The target is a tetratricopeptide repeat protein from Clostridium.

Target sequence: MKNIDKALNINPNYGYGRFNKALAYELYGHYDEALSWYDKALEVEKYVWSYYGKASIYGRRGDVANTVKYLKIAIDMQESVKEEAKKEKDFDNVRNSKEFMELVK

Starting minibinder sequence: SPSSTRAQPIDDLARLLVEFGLIEEVPPPSLSPSEKVEWLKEALRRHFEEHGEGEEGVSPEEAPRILARGVFYLTEALAAEEAAAAERRRQ

The two are predicted to dock like this:
């Protein structure tokens, strides 16, 4: 138990512990907490999969504007994210929007 | 104890998943890192299958994809460190 908290305190430079916390909350279905922890991870490291994680949560909600905002950042960092986004079911609620289709074409 | 070098990054993720109740135990220590990743994917799949269909949250198919993002992080960081170390040795 305490080793996980200690690891977070020891290795903040990679954002690893914060990013993993966001993943755990997302897996747990607590999406607001996951978004908060993705933001905390982004405070210490601009990481492509933190932006993508935020985009996927907003995609679940059908929030086109925020989905495109964060997905564009991730795609600009790493082009291969386009292919992941095409397959991601979390984007099904935004997939047919003009903005999303233009972004992943 | 002070910072120990025996913990591997994948083991830290596994312990966090136990803390959240998403898996019951960490992978056996004898497994290689890649075997631990597969062990975790299967444990997560089982967990979400037990939650039943139609519930809010992630599906059994979705959970391994979310976990893979954490694996990408660790794999990319490790590869970058190994490449840098190899370059220094050659100099």
């Amino acid at each position: 138990m305490k080793n996980i908290d200690k690891a977070l305190n020891i290795n903040p430079n990679y954002g690893y512990g914060r990013f993993n916390k966001a993943l755990a909350y997302e897996l747990y279905g607590h999406y607001d907490e996951a978004l908060s922890w993705y933001d905390k991870a982004l405070e210490v490291e601009k990481y492509v999969w933190s932006y993508y994680g935020k985009a996927s949560i907003y995609g679940r909600r059908g929030d086109v504007a925020n989905t495109v905002k964060y997905l564009k950042i991730a795609i600009d960092m790493q082009e291969s994210v386009k292919e992941e986004a095409k397959k991601e079911k979390d984007f099904d609620n935004v997939r047919n929007s003009k903005e999303f289709m233009e972004l992943v074409k | 104890s002070p910072s120990s070098t025996r913990a591997q990054p994948i083991d830290d993720l596994a312990r966090l998943l136990v803390e959240f109740g998403l898996i019951e135990e960490v992978p056996p220590p004898s497994l290689s890192p890649s075997e631990k990743v597969e062990w975790l994917k299967e444990a997560l799949r089982r967990h979400f299958e037990e939650h039943g269909e139609g519930e809010e949250g992630v599906s059994p198919e979705e959970a391994p994809r979310i976990l893979a993002r954490g694996v990408f992080y660790l794999t990319e960081a490790l590869a970058a460190e190994e490449a840098a170390a190899a370059e220094r040795r050659r100099q």

Every structure and binding outcome here is a computed prediction, not a measurement.

## Design 1: A63N

Problem: Binder Ala63, in helix 3, only grazes target Leu27. What does A63N do to the starting design?

Solution: The change is predicted to be strongly deleterious, so the starting design remains the current lead. No reliable complex emerges; a larger, polar side chain may fit poorly beside the leucine.

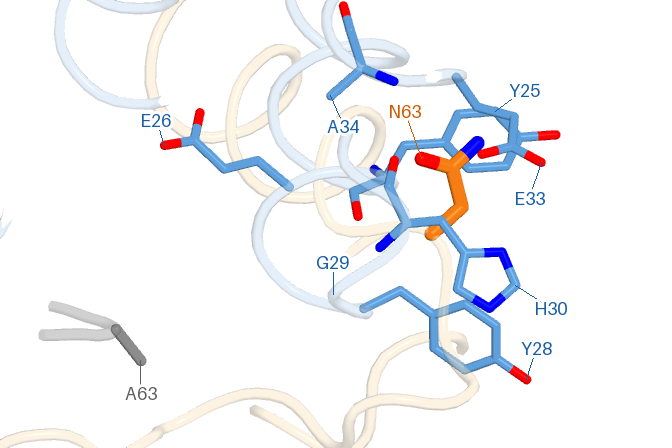
A63N overlaid on the earlier pose near target Glu26 and Tyr28, with the old side chain gray, the new one orange and target residues blue. These views use one predicted model apiece and draw its polar contacts as dashes; a bond that most other predictions lack is treated as absent in the text.

## Design 2: L17I and G70D

Problem: Binder Leu17 in helix 1 brushes target Leu27, and Gly70 in helix 3 brushes target Phe19 and Leu23. How do L17I and G70D fare?

Solution: Together they are predicted to be strongly deleterious and are dropped. The binder's placement becomes uncertain. A charge beside hydrophobic residues is a plausible cause, though neither change is tested alone.

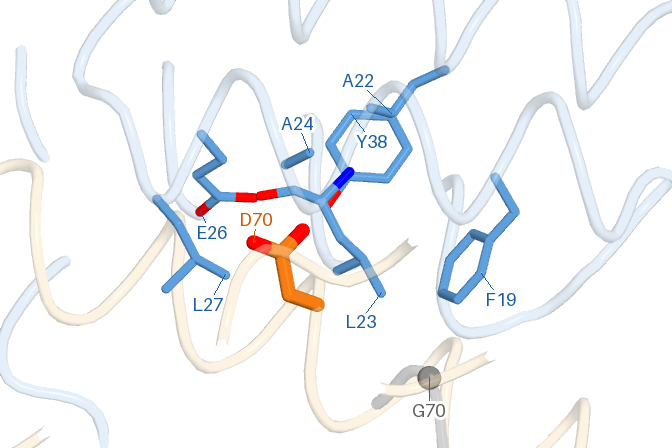
G70D overlaid on the earlier pose near target Phe19 and Leu23.

## Design 3: L13F and F20P

Problem: In binder helix 1, Leu13 rests against target Asn20, and Phe20 against target Ala24, Tyr25 and Tyr28. What follows from L13F with F20P?

Solution: This pair is predicted to be deleterious, and the current lead stays. There is no dependable pose, but proline removes an aromatic surface and may distort the helix.

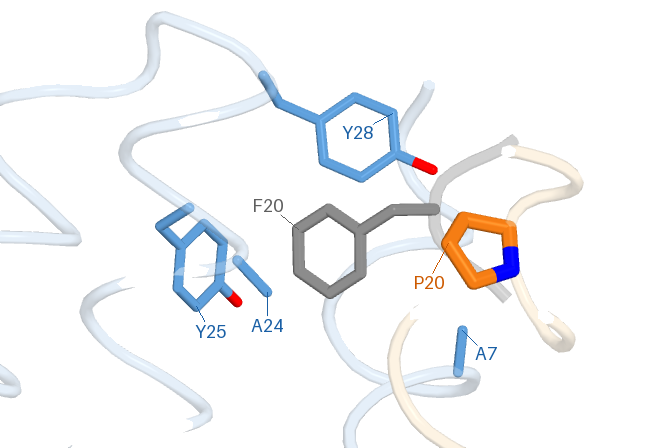
F20P with target Ala24, Tyr25 and Tyr28.

## Design 4: G54N

Problem: Gly54, in a binder loop, has no consistent target contact. What does G54N do?

Solution: It is predicted to be beneficial and joins the current lead. Asn54 hydrogen-bonds to the backbone of target Tyr28, and binder Glu56 settles against target Gly29. Anchoring the loop probably outweighs a lost hydrogen bond between binder Arg69 and target Tyr38.

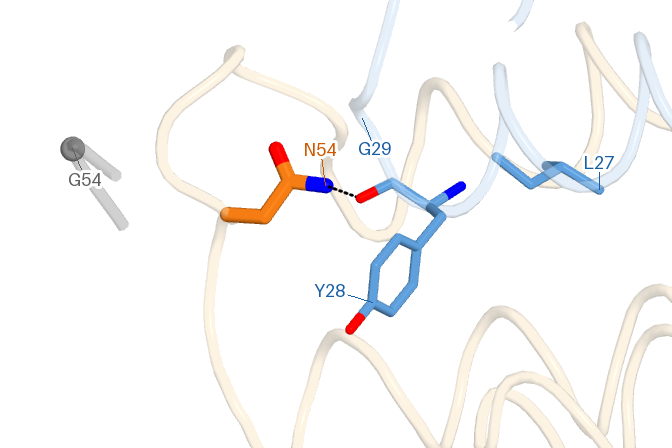
G54N near target Leu27, Tyr28 and Gly29, with the old binder overlaid on the new pose.

## Design 5: L44K and E62M

Problem: Binder Leu44 in helix 2 contacts target Leu27. Binder Glu62 in helix 3 forms a salt bridge with target Arg60, near the target's like-charged Asp90. What happens with L44K and E62M?

Solution: The combination is predicted to be strongly deleterious and is discarded. No trustworthy pose remains, perhaps because it both charges a hydrophobic contact and removes a salt bridge.

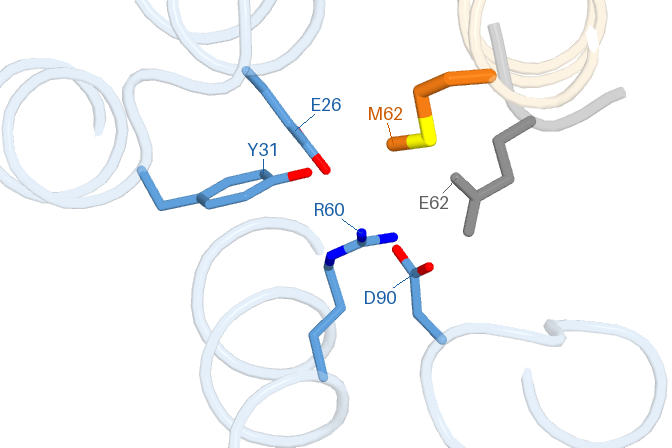
E62M with target Arg60 and Asp90.

## Design 6: L13I and A77H

Problem: Binder Leu13 now touches target Asn20 and Leu23. Ala77, in binder helix 3, lies against target Tyr16 and hydrogen-bonds to it through its own backbone. How do L13I and A77H compare?

Solution: They are predicted to be roughly neutral and are not kept. In a shifted pose, Ile13 retains only target Asn20, His77 meets target Tyr14, and binder Asn54 and Glu56 lose their contacts. The contacts do not explain why this costs so little.

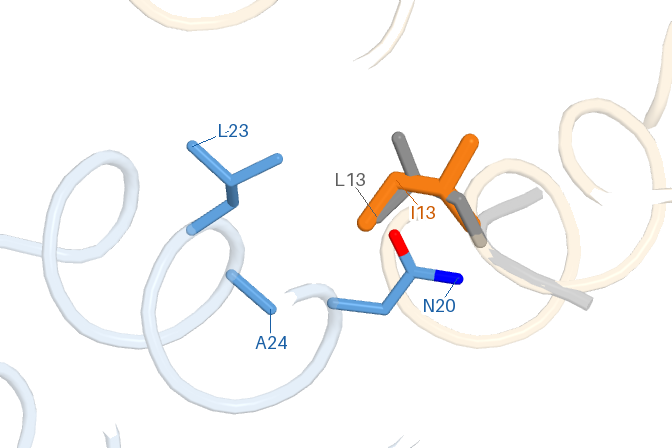
L13I with target Asn20, Leu23 and Ala24.

## Design 7: F72L

Problem: Phe72, in binder helix 3, leans on target Trp49. What is the effect of F72L?

Solution: Leucine is predicted to be deleterious, so Phe72 stays. Leu72 still reaches the tryptophan, but its shorter side chain may cover less of the ring.

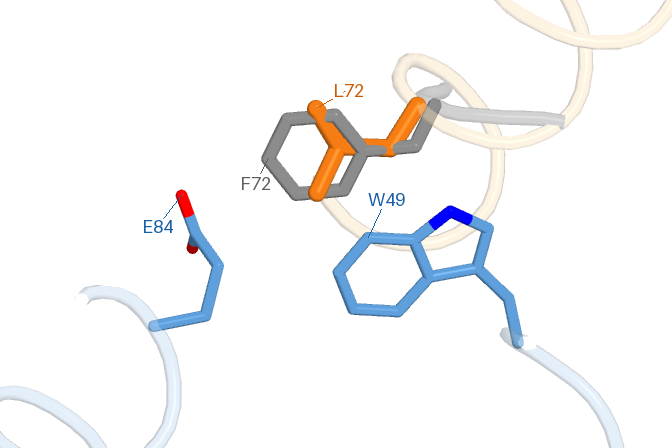
F72L with target Trp49 and Glu84.

## Design 8: D12N and Y73W

Problem: Binder Asp12 in helix 1 hardly reaches target Asn20. Binder Tyr73 in helix 3 contacts target Gly15, Tyr16, Phe19 and Tyr47, with hydrogen bonds to target Glu45, Tyr47 and the Tyr16 backbone. What do D12N and Y73W do?

Solution: The pair is predicted to be beneficial, and both changes carry forward. The pose shifts, and Asn12 hydrogen-bonds to target Asn20. Trp73 sits among target Phe19, Trp49 and Tyr52, keeping its backbone bond to target Tyr47. The new hydrogen bond, the broader ring or both may be responsible.

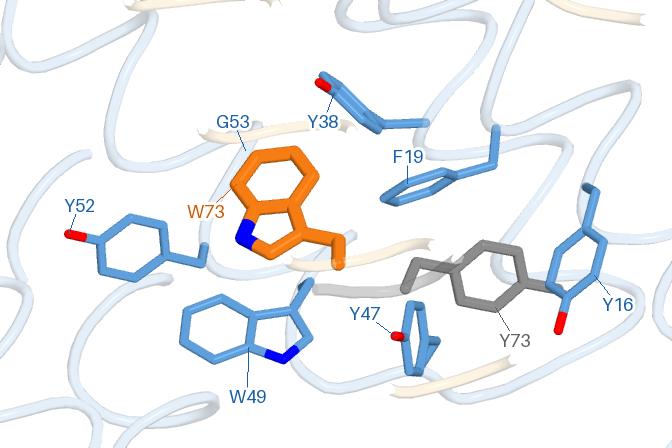
Y73W with target Phe19, Tyr47, Trp49 and Tyr52.

## Design 9: Q8E and E62D

Problem: Binder Gln8 in helix 1 has no regular partner, while Glu62 pairs with target Arg60 near target Asp90. How do Q8E and E62D fare?

Solution: Predicted to be beneficial together, both enter the current lead. Binder Glu8 and Asn12 now touch target Tyr16, which binder Leu74 releases. Asp62 keeps the salt bridge and, in this model, avoids target Asp90. Added packing or reduced repulsion could explain the gain.

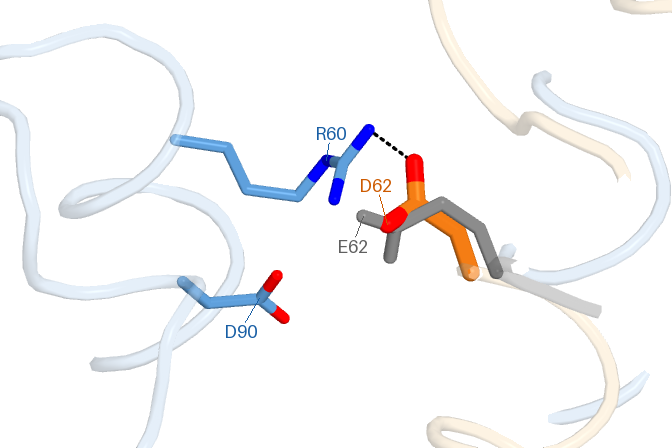
E62D with target Arg60 and Asp90.

## Design 10: R65E and W73L

Problem: In binder helix 3, Arg65 forms salt bridges with target Glu88 and Asp90, near target Arg60, and Trp73 now contacts target Tyr47. What follows from R65E and W73L?

Solution: These changes are predicted to be strongly deleterious and are rejected. The binder cannot be placed reliably. Glu65 would probably repel the two acids, and losing the tryptophan ring may add to the cost.

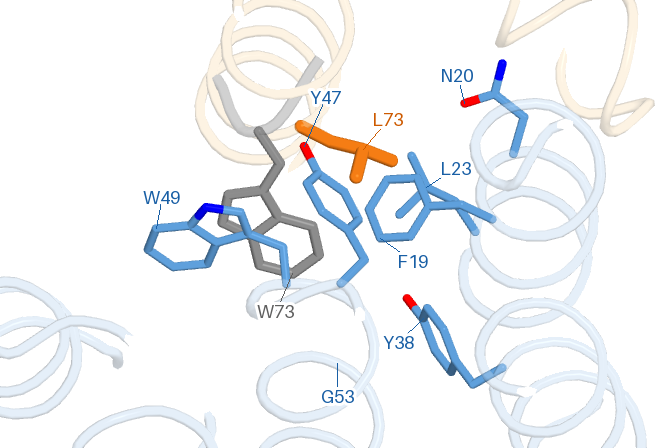
W73L overlaid on the earlier pose near target Phe19, Tyr47 and Trp49.

## Design 11: V58S

Problem: Val58, in a binder loop, rests on target Tyr31. What does V58S do?

Solution: Serine is predicted to be deleterious and is not adopted. It only skims target Glu26, Leu27, Gly29 and Tyr31, and binder Gly57 loses its backbone hydrogen bond to target Arg60. Valine's nonpolar bulk probably seats the loop.

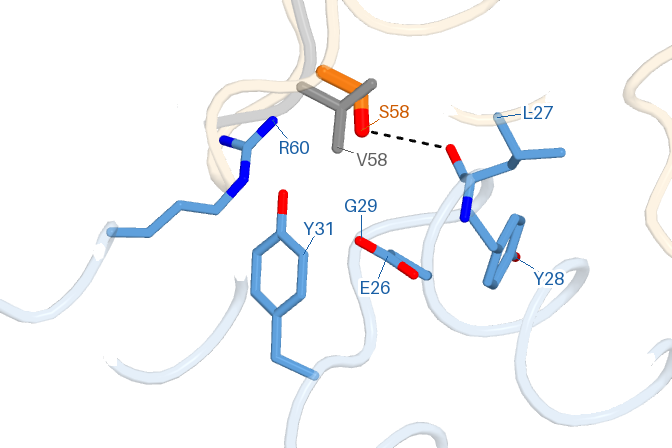
V58S with target Leu27, Tyr31 and Arg60.

## Design 12: N12D

Problem: Binder Asn12 touches target Tyr16 and hydrogen-bonds to target Asn20. What happens when N12D restores the original residue?

Solution: The reversal is predicted to be deleterious, so Asn12 stays. Asp12 keeps only a faint contact with target Asn20. This isolates one change from design 8 and suggests that the amide matters, perhaps because it can donate a hydrogen bond.

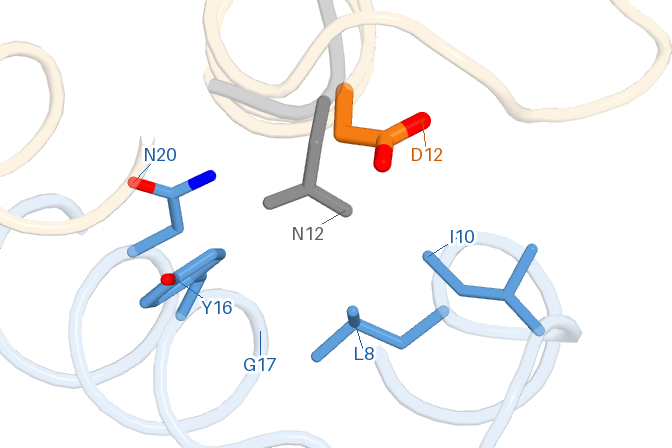
N12D with target Tyr16 and Asn20.

## Design 13: F72K

Problem: Binder Phe72 now lies against target Trp49 and Glu84. What is the effect of F72K?

Solution: Lysine is predicted to be beneficial and joins the current lead. It still contacts target Trp49 and adds a salt bridge to target Glu84. Its long carbon chain apparently supplies packing while its tip offers a charge that phenylalanine and leucine lack.

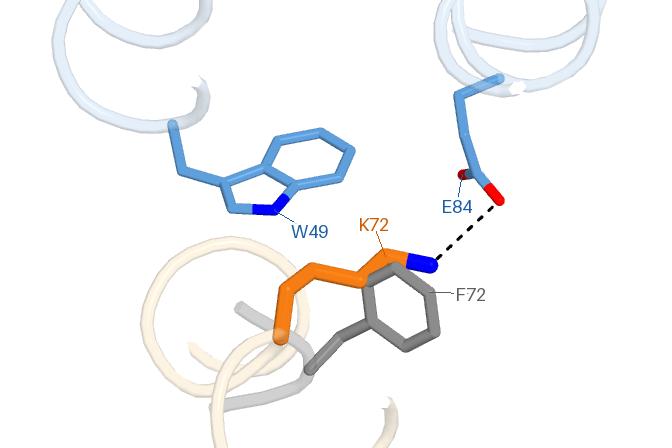
F72K with target Trp49 and Glu84.

## Design 14: V58S

Problem: Binder Val58 still rests on target Tyr31. How does V58S fare with Lys72 in the binder?

Solution: It is again predicted to be deleterious, and valine stays. Ser58 hydrogen-bonds to the backbone of target Leu27, but binder Asn54 loses its bonds to the backbone of target Leu27 and Tyr28, and binder Glu56 leaves target Gly29. One new bond seems insufficient compensation.

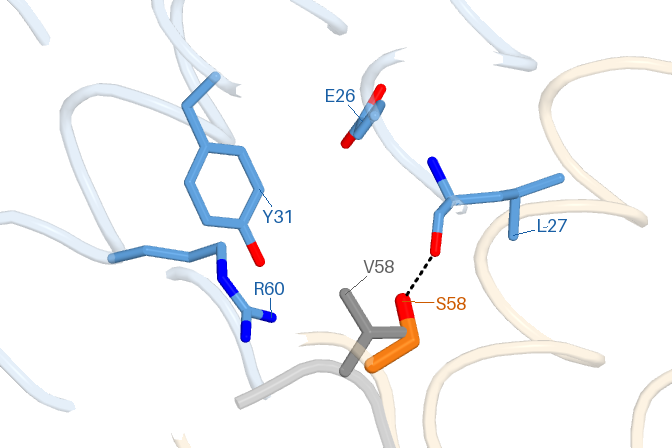
V58S with target Glu26, Leu27 and Tyr31.

## Design 15: L16I and V58S

Problem: Binder Leu16 in helix 1 contacts target Asn20 and Lys21, and Val58 contacts target Tyr31. What if L16I accompanies V58S?

Solution: The pair is predicted to be deleterious and is dropped. Ile16 loses target Lys21. Ser58 bonds to the backbone of target Glu26 and Leu27, while binder Gly57 releases target Arg60. Serine alone could account for the outcome, leaving isoleucine's effect unclear.

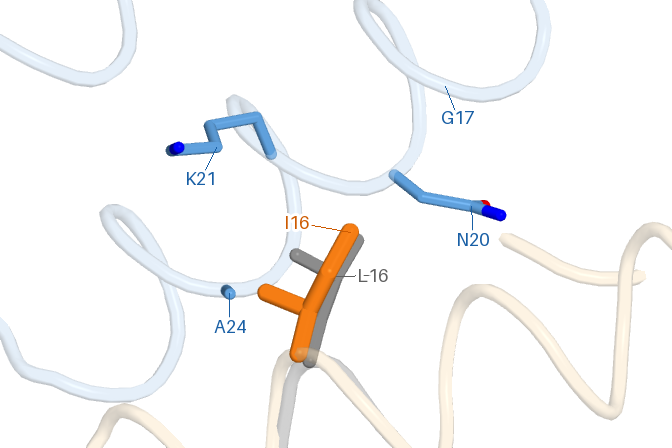
L16I with target Asn20 and Lys21.

## Design 16: R69Y and E76T

Problem: In binder helix 3, Arg69 forms a salt bridge with target Glu26 and lies along target Trp49 and Tyr52. Binder Glu76 hydrogen-bonds to target Gln78. What do R69Y and E76T do?

Solution: They are predicted to be deleterious, and the current lead stands. Tyr69 hydrogen-bonds to target Glu26 and touches target Tyr52 and Gly53, while Thr76 merely grazes target Ala7. Losing the salt bridge, the bond to target Gln78 or both may be the cause.

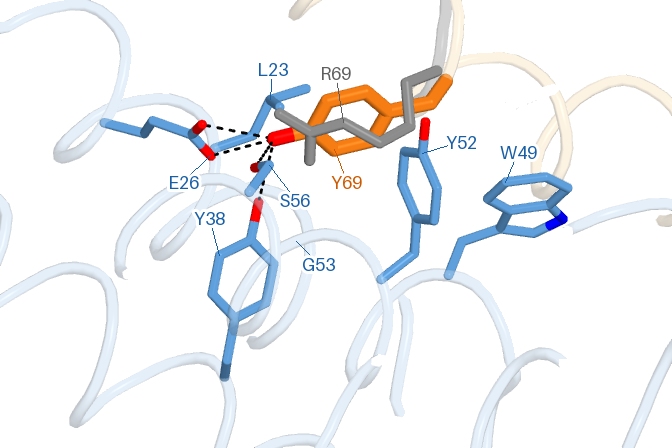
R69Y with target Glu26, Trp49, Tyr52 and Gly53.

## Design 17: L22P and R69M

Problem: Leu22, in a binder loop, covers target Leu27 and Tyr28, while binder Arg69 engages target Glu26, Trp49 and Tyr52. How do L22P and R69M fare?

Solution: The combination is predicted to be strongly deleterious and is set aside. No convincing pose is found. Methionine cannot form the salt bridge and proline may reshape the loop, but their effects cannot be separated.

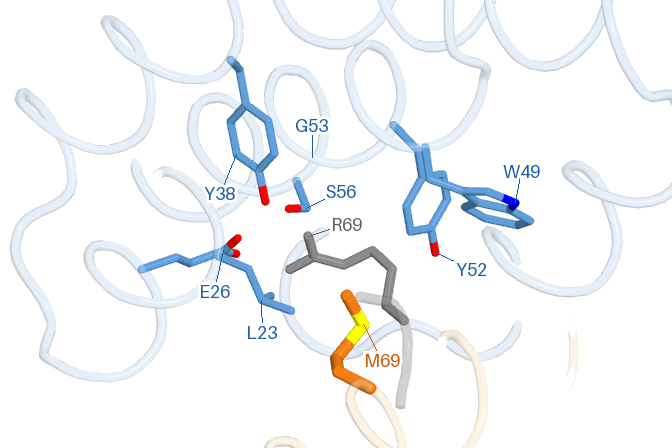
R69M with target Glu26, Trp49 and Tyr52.

## What the predictions favor

Design 13 is the best overall. It carries Q8E, D12N, G54N, E62D, F72K and Y73W, has a confidently modelled interface, and is predicted to improve greatly on the start.

Final sequence: SPSSTRAEPIDNLARLLVEFGLIEEVPPPSLSPSEKVEWLKEALRRHFEEHGENEEGVSPEDAPRILARGVKWLTEALAAEEAAAAERRRQ

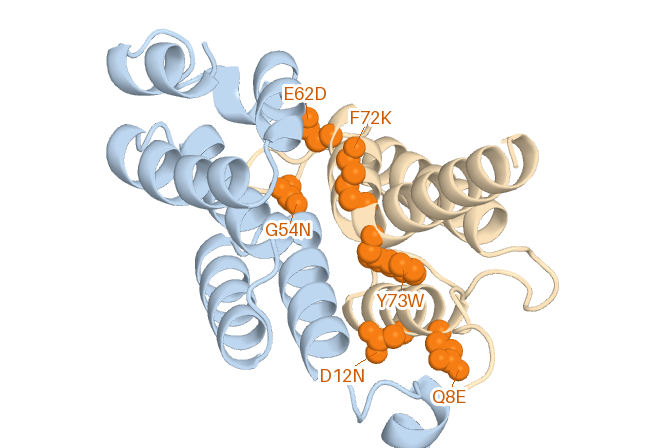
The final complex, with the target pale blue, the binder pale orange and side chains that differ from the start as orange spheres.

In and just after binder helix 1, the predictions favor hydrophobic residues at 13, 16, 17, 20 and 22, covering the target helix from Asn20 to Tyr28, and a neutral amide at 12. In the loop before helix 3, they favor Asn54 for hydrogen bonds to the target backbone and nonpolar Val58 against target Tyr31.

Along binder helix 3, they favor complementary charges: an acid at 62 for target Arg60, arginine at 65 for target Glu88 and Asp90, arginine at 69 for target Glu26, and lysine at 72 for target Glu84. The last two also lie against target Trp49. An aromatic residue appears to suit binder position 73, although its partners vary between models. Evidence for 62, 65, 69 and 73 comes only from paired changes.

The predictions disfavor binder Asp12, Ser58, Asn63 and Leu72. Paired changes also suggest avoiding prolines at contact positions, charges facing target Leu23 or Leu27, and the loss of salt bridges.